# Reading a nanobody interface on a FAM136A-like protein

The surface this nanobody covers is built from helices, with hydrophobic side chains lying among polar and charged ones. It belongs to protein FAM136A-like isoform X1 from Psyllidae, and the sequence shown may be one domain of it.

Target sequence: MGEAANQKINNAVMKIMVDIDKQFLRKMQADMHRCSVKCCENKDATMEGVQECLEVCSAPFMRAQKYLQMEFEQYQTRLQRCVLDCNDEIKDKMGVNPKQSDMDAYTRQFESCAEKCVDKHIALLPTLFQKIKKYLSDNSSY

Starting nanobody (VHH): QVQLVESGGGLVQVGGSLRLSCVVSGSSFSFATVGWYRQAPGKRREMVADIFFLGFANYAGSVKGRFTISRDNAKKTSYLQMNNVKPEDTGVYYCRLDFLGDYWGQGTQVTVSS

All structures here are predicted, and the changes in binding are a computational model's judgement of them, not measurements.

The binder reaches the target mainly through three loops, CDR1, CDR2 and CDR3. Residues are numbered sequentially along each chain, not by an antibody scheme. Each mutant is made from, and compared with, the best design so far, called the reference.

## The CDR3 loop

What happens when binder Asp98 is changed to His?

Result: The mutant is predicted to bind worse, so Asp98 stays. Aspartate hydrogen-bonds to target Asn87, whereas histidine only grazes target Leu84 and Asn87. Binder Leu100 also loses contact with target Lys91, although binder Phe52 gains target Leu79. The bulkier ring may fit this polar spot less well.

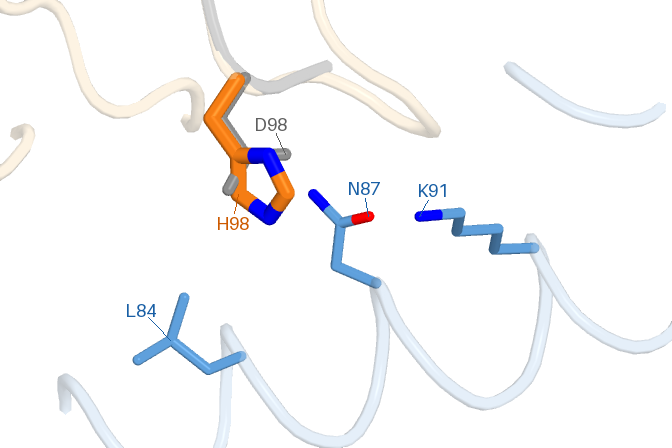
Binder Asp98 to His, with the old side chain in gray, the new one in orange, and target Leu84, Asn87 and Lys91 in blue. Each close-up shows one of several predicted models, with close polar atoms joined by dashes; only those that persist from model to model count as bonds in the text.

How does the neighbouring edit, Phe99 to Ile, fare?

Result: It is expected to enhance affinity, and this mutant becomes the reference. Phenylalanine lies against target Thr107 and Phe110, while isoleucine keeps only Phe110. In CDR1, binder Ser28 now rests against target Phe110 and Glu111, and binder Ser30 gains a backbone hydrogen bond to target Asn6. A smaller side chain may let CDR1 settle closer, outweighing losses that include the bond from binder Asp98 to target Asn87.

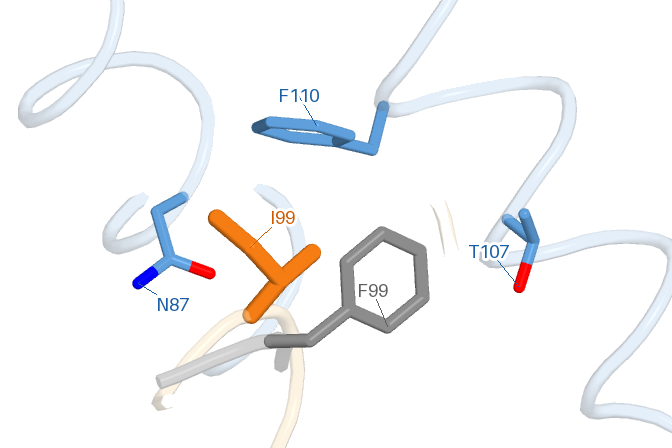
Binder Phe99 to Ile, beside target Asn87, Thr107 and Phe110.

## In and around CDR2

What does changing binder Leu54 to Arg do?

Result: Predicted binding is far worse, and Leu54 is retained. Leucine sits against target Ile9 and Asn10. The mutant cannot be placed reliably on the target, so its contacts are unknown. A long, charged side chain plausibly suits the hydrophobic surface of Ile9 poorly.

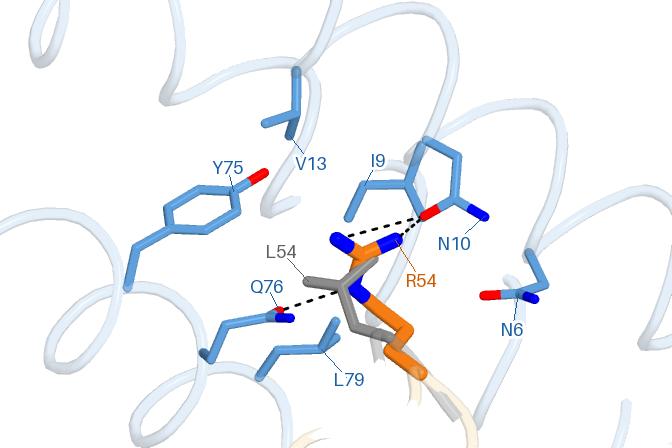
Binder Leu54 to Arg, among target residues including Ile9, Asn10, Tyr75 and Leu79.

What about binder Phe52 to Leu?

Result: Expected affinity stays about the same, and the reference stands. The ring touches target Leu79 and Gln80, while leucine reaches only Gln80. Binder Thr33 gains a hydrogen bond to that glutamine as a few contacts elsewhere disappear. An aromatic ring seems dispensable here.

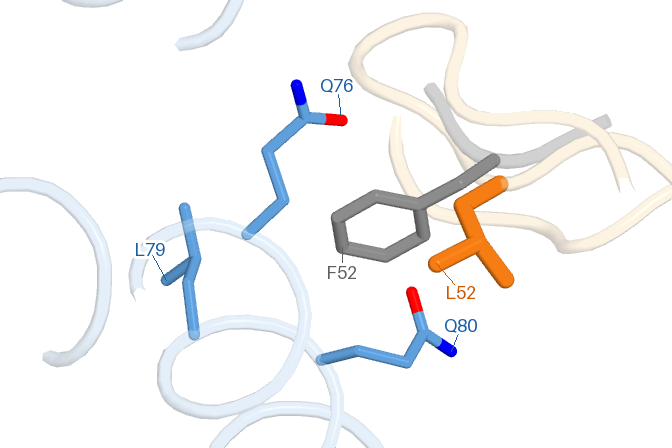
Binder Phe52 to Leu, with target Gln76, Leu79 and Gln80.

How does the same swap fare one position along, as Phe53 to Leu?

Result: This mutant is predicted to bind better and takes over as the reference. Leucine keeps contact with target Asn6 and Leu79, gives up Val83 and Val118, and adds a backbone hydrogen bond to target Asn10. New hydrogen bonds also join binder Thr33 to target Gln80 and the backbone of binder Leu54 to target Gln76. The smaller hydrophobic residue may bring the loop within reach of these amide side chains.

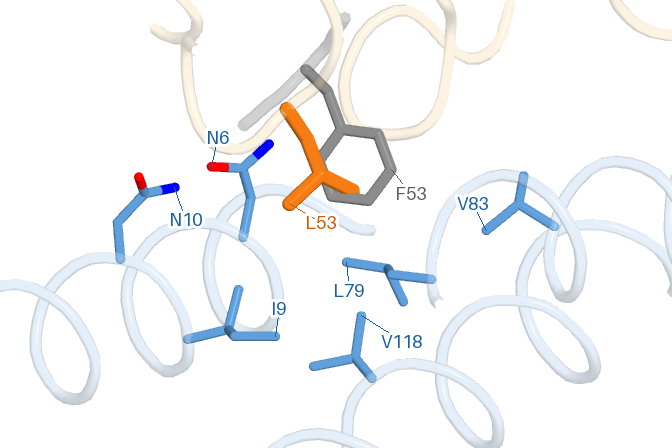
Binder Phe53 to Leu, with target residues including Asn6, Asn10, Leu79 and Val83.

What follows from combining Leu53 to His and Gly55 to Ser in CDR2 with Ser28 to Met in CDR1?

Result: Together they are expected to reduce affinity sharply, and none is kept. In the reference, binder Ser28 hydrogen-bonds to target Glu111, binder Leu53 meets target Asn6 and Leu79, and the backbone of binder Gly55 bonds to target Gln76. Methionine lacks serine's hydroxyl and histidine is more polar than leucine, but with no trustworthy model of the mutant complex, the cause remains open.

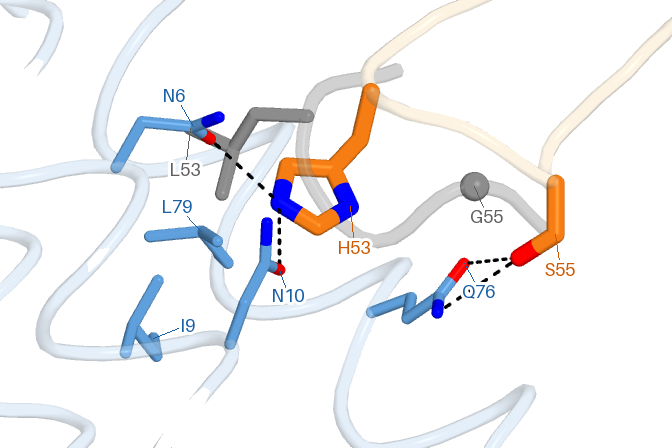
Binder Leu53 to His and Gly55 to Ser, near target Asn6, Ile9, Asn10, Gln76 and Leu79.

## Position 100 of CDR3

What is the effect of binder Leu100 to Glu?

Result: The mutant is predicted to bind much worse and is set aside. Leucine nestles among target Ile90, Met94, Tyr106 and Phe110. Glutamate keeps the backbone hydrogen bond to target Asn87 and adds a bond to target Thr107, but loses that packing. A polar bond probably cannot repay the cost of putting a charge in a hydrophobic patch.

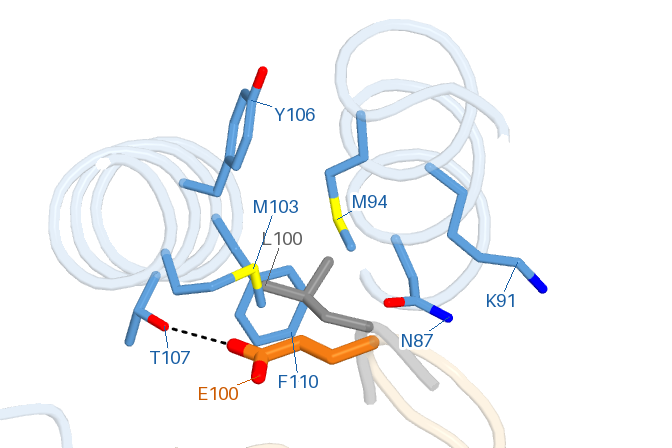
Binder Leu100 to Glu, with target residues including Asn87, Met94, Tyr106, Thr107 and Phe110.

What is the effect of binder Leu100 to Ile?

Result: The edit is expected to reduce affinity, so leucine remains. Isoleucine still touches target Ile90, Met94 and Phe110 but misses Tyr106. As in the glutamate mutant, binder Asp98 loses its backbone bond to target Asn87. Shape appears to matter as well as hydrophobicity, since isoleucine branches closer to the backbone and fills the space differently.

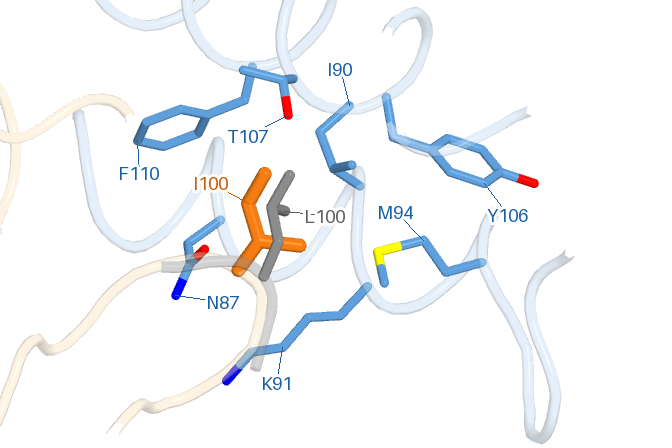
Binder Leu100 to Ile, with target residues including Ile90, Met94, Tyr106 and Phe110.

## CDR1 and its neighbouring loops

How does the binder respond to Ser30 to Asn and Phe31 to Leu in CDR1, plus Phe56 to His in CDR2?

Result: It is predicted to bind far worse, leaving the reference unchanged. Binder Phe31 spans target Gly2, Ala5, Phe110, Glu111, Ala114, Glu115 and Val118, of which leucine reaches only Gly2 and Ala114. Binder Asn30 lacks serine's bond to the backbone of target Glu3, and binder His56 trades target Met17 and Phe72 for Glu73. Reduced aromatic packing is a likely contributor, though the edits cannot be separated.

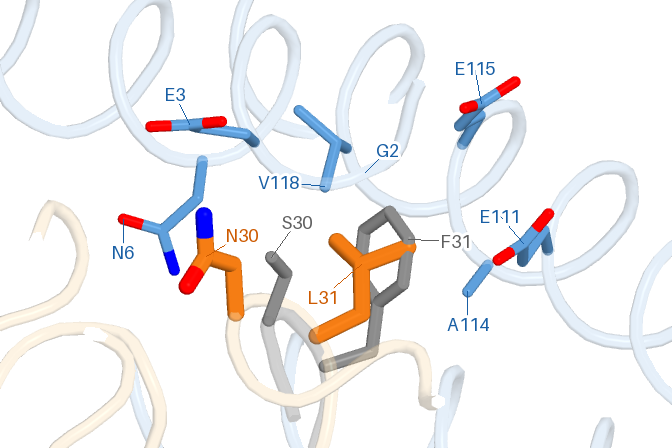
Binder Phe31 to Leu and Ser30 to Asn, with target residues including Gly2, Glu3, Asn6 and Ala114.

What if binder Phe31 to Leu comes with Gly55 to Gln and Phe56 to Ile?

Result: This set is expected to reduce affinity and is dropped. Binder Leu31 again covers less than the ring, touching target Gly2, Asn6 and Ala114. Binder Gln55 loses glycine's backbone bond to target Gln76, while binder Ile56 keeps target Phe72 but not Met17. The shared leucine casts suspicion on position 31 without isolating it.

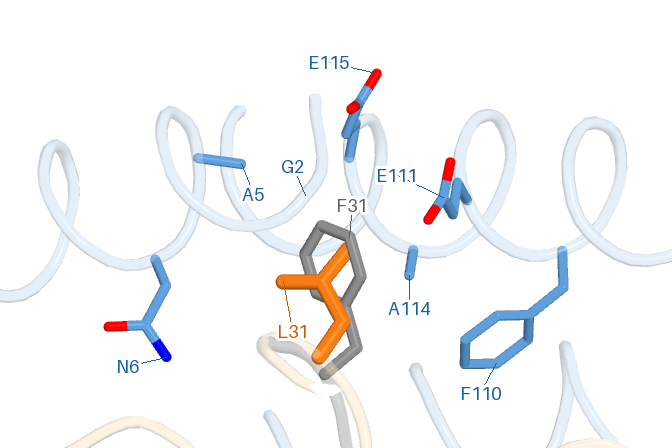
Binder Phe31 to Leu, with target residues including Gly2, Ala5, Phe110 and Ala114.

What comes of one edit in each loop: Phe31 to Lys, Leu54 to Thr and Asp98 to Leu?

Result: A large drop in affinity is predicted, and the reference holds. The edits remove the broad ring at binder position 31, a leucine lying against target Ile9, Tyr75 and Leu79, and an acidic group near target Asn87. No dependable binding arrangement emerges, so contacts cannot show which loss matters most.

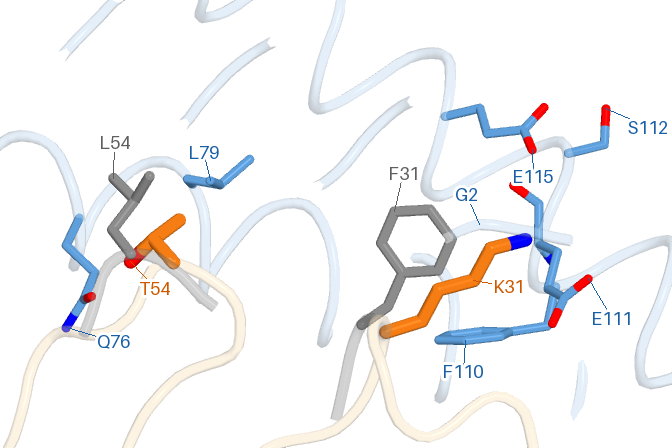
Binder Phe31 to Lys and Leu54 to Thr, laid onto the reference's pose, near target residues including Gly2, Gln76, Leu79 and Phe110.

## The loops along the target's Gln80 helix

What happens with binder Thr33 to Val, in CDR1?

Result: Predicted binding is essentially unchanged, and the edit is not adopted. Valine replaces threonine's hydroxyl with a methyl group, turning a hydrogen bond to target Gln80 into a packing contact. The two interactions seem roughly interchangeable here.

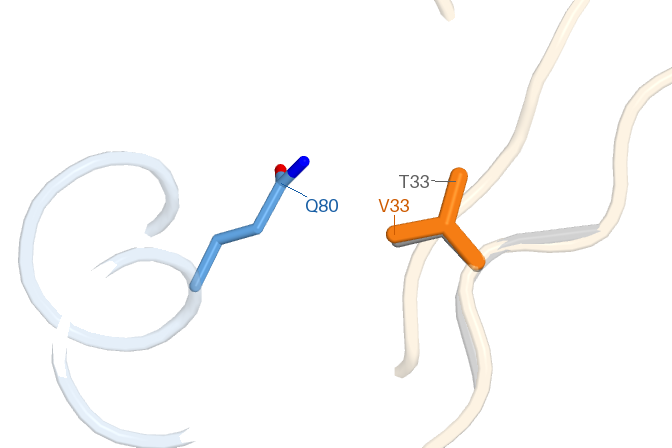
Binder Thr33 to Val, beside target Gln80.

How does binder Phe52 to Asn, in CDR2, compare?

Result: The mutant is predicted to bind about as well as the reference, which stays. Phenylalanine covers target Gln76, Leu79, Gln80 and Val83, whereas asparagine hydrogen-bonds to both glutamines. Amide groups pair readily, and these bonds may offset the lost packing.

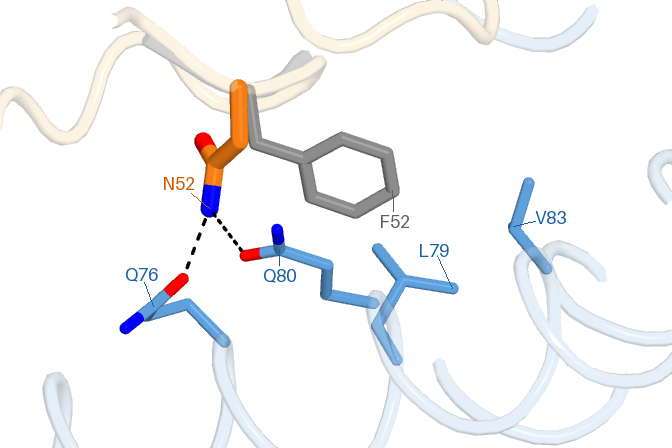
Binder Phe52 to Asn, with target Gln76, Leu79, Gln80 and Val83.

What do Leu53 to Thr in CDR2, and Asp98 to Tyr and Ile99 to Ser in CDR3, do together?

Result: They are expected to reduce affinity greatly and are not carried forward. Each new residue finds a hydrogen bond: Thr53 to target Asn6, Tyr98 to target Lys91, and Ser99, through its backbone, to target Asn87. However, position 53 no longer rests on target Leu79, nor position 99 on target Phe110. The new bonds may be poor compensation for those hydrophobic contacts, though no single edit can be blamed.

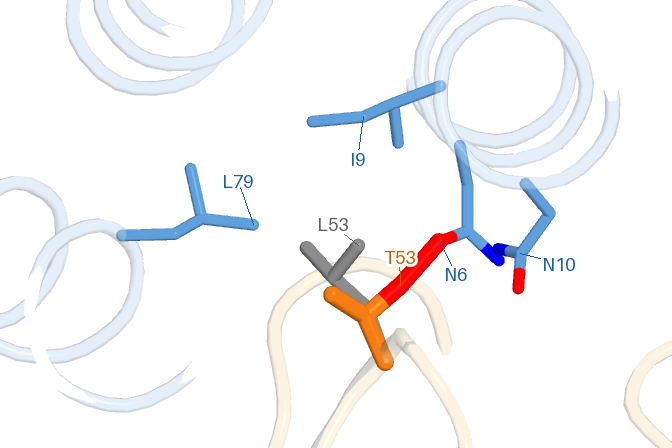
Binder Leu53 to Thr, with target Asn6, Ile9, Asn10 and Leu79.

What about Thr33 to Ile in CDR1, with Phe52 to Leu and Phe56 to Lys in CDR2?

Result: The combination is predicted to bind better and becomes the reference. Binder Ile33 exchanges a hydrogen bond for packing against target Gln80 and Leu84, while binder Leu52 touches only Gln80. Binder Lys56 leaves target Met17 and Phe72, keeps Gln76 and meets Glu73, whose opposite charge may help, although no salt bridge is modelled. The backbone of binder Phe31 also gains a bond to target Gln80. Leu52 alone is neutral in an earlier reference, so the gain may come from the other edits or from their combination.

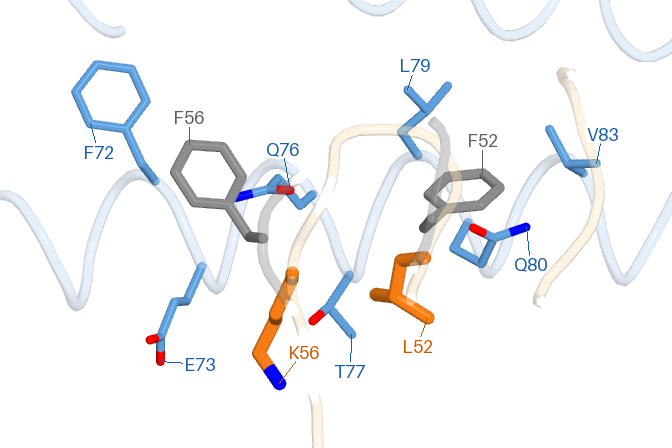
Binder Phe56 to Lys and Phe52 to Leu, with target residues including Phe72, Glu73, Gln76 and Gln80.

## The whole interface

This last reference is the best design overall and is predicted to bind far better than the start, with a confidently modelled interface. It carries Thr33 to Ile, Phe52 to Leu, Phe53 to Leu, Phe56 to Lys and Phe99 to Ile.

Final nanobody: QVQLVESGGGLVQVGGSLRLSCVVSGSSFSFAIVGWYRQAPGKRREMVADILLLGKANYAGSVKGRFTISRDNAKKTSYLQMNNVKPEDTGVYYCRLDILGDYWGQGTQVTVSS

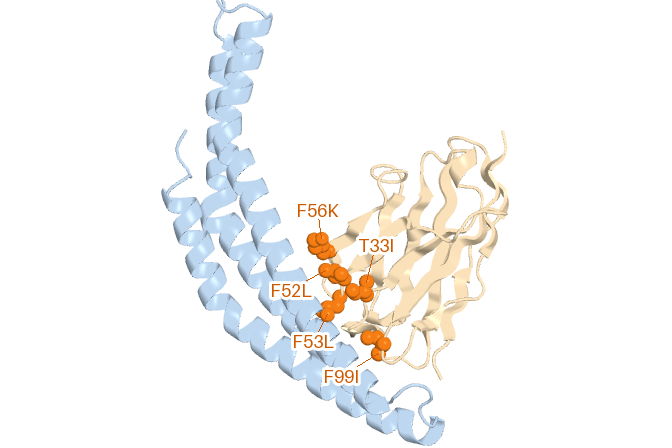
The final complex, with the target in pale blue, the binder in pale orange and the side chains that differ from the start as orange spheres.

Against this target, the predictions favor a hydrophobic anchor in each binder loop. Leu100 fills the patch around target Met94 and Tyr106, and Leu54 lies against target Ile9 and Leu79. Phe31 spans target Ala5 and Phe110, though it is only ever replaced alongside other edits.

At binder positions 53 and 99, the predictions prefer leucine and isoleucine, respectively, to phenylalanine. They also favor keeping Asp98, which in the final model hydrogen-bonds to target Asn87 and forms a salt bridge with target Lys91. Binder positions 33 and 52 accept either packing or hydrogen bonding to target Gln80, while Ile33 and Lys56 are supported only as part of a set with Leu52.

The changes to avoid, by these predictions, are a charged residue in place of either anchoring leucine, isoleucine at position 100, and combinations that remove the Phe31 ring or make position 53 or 99 polar.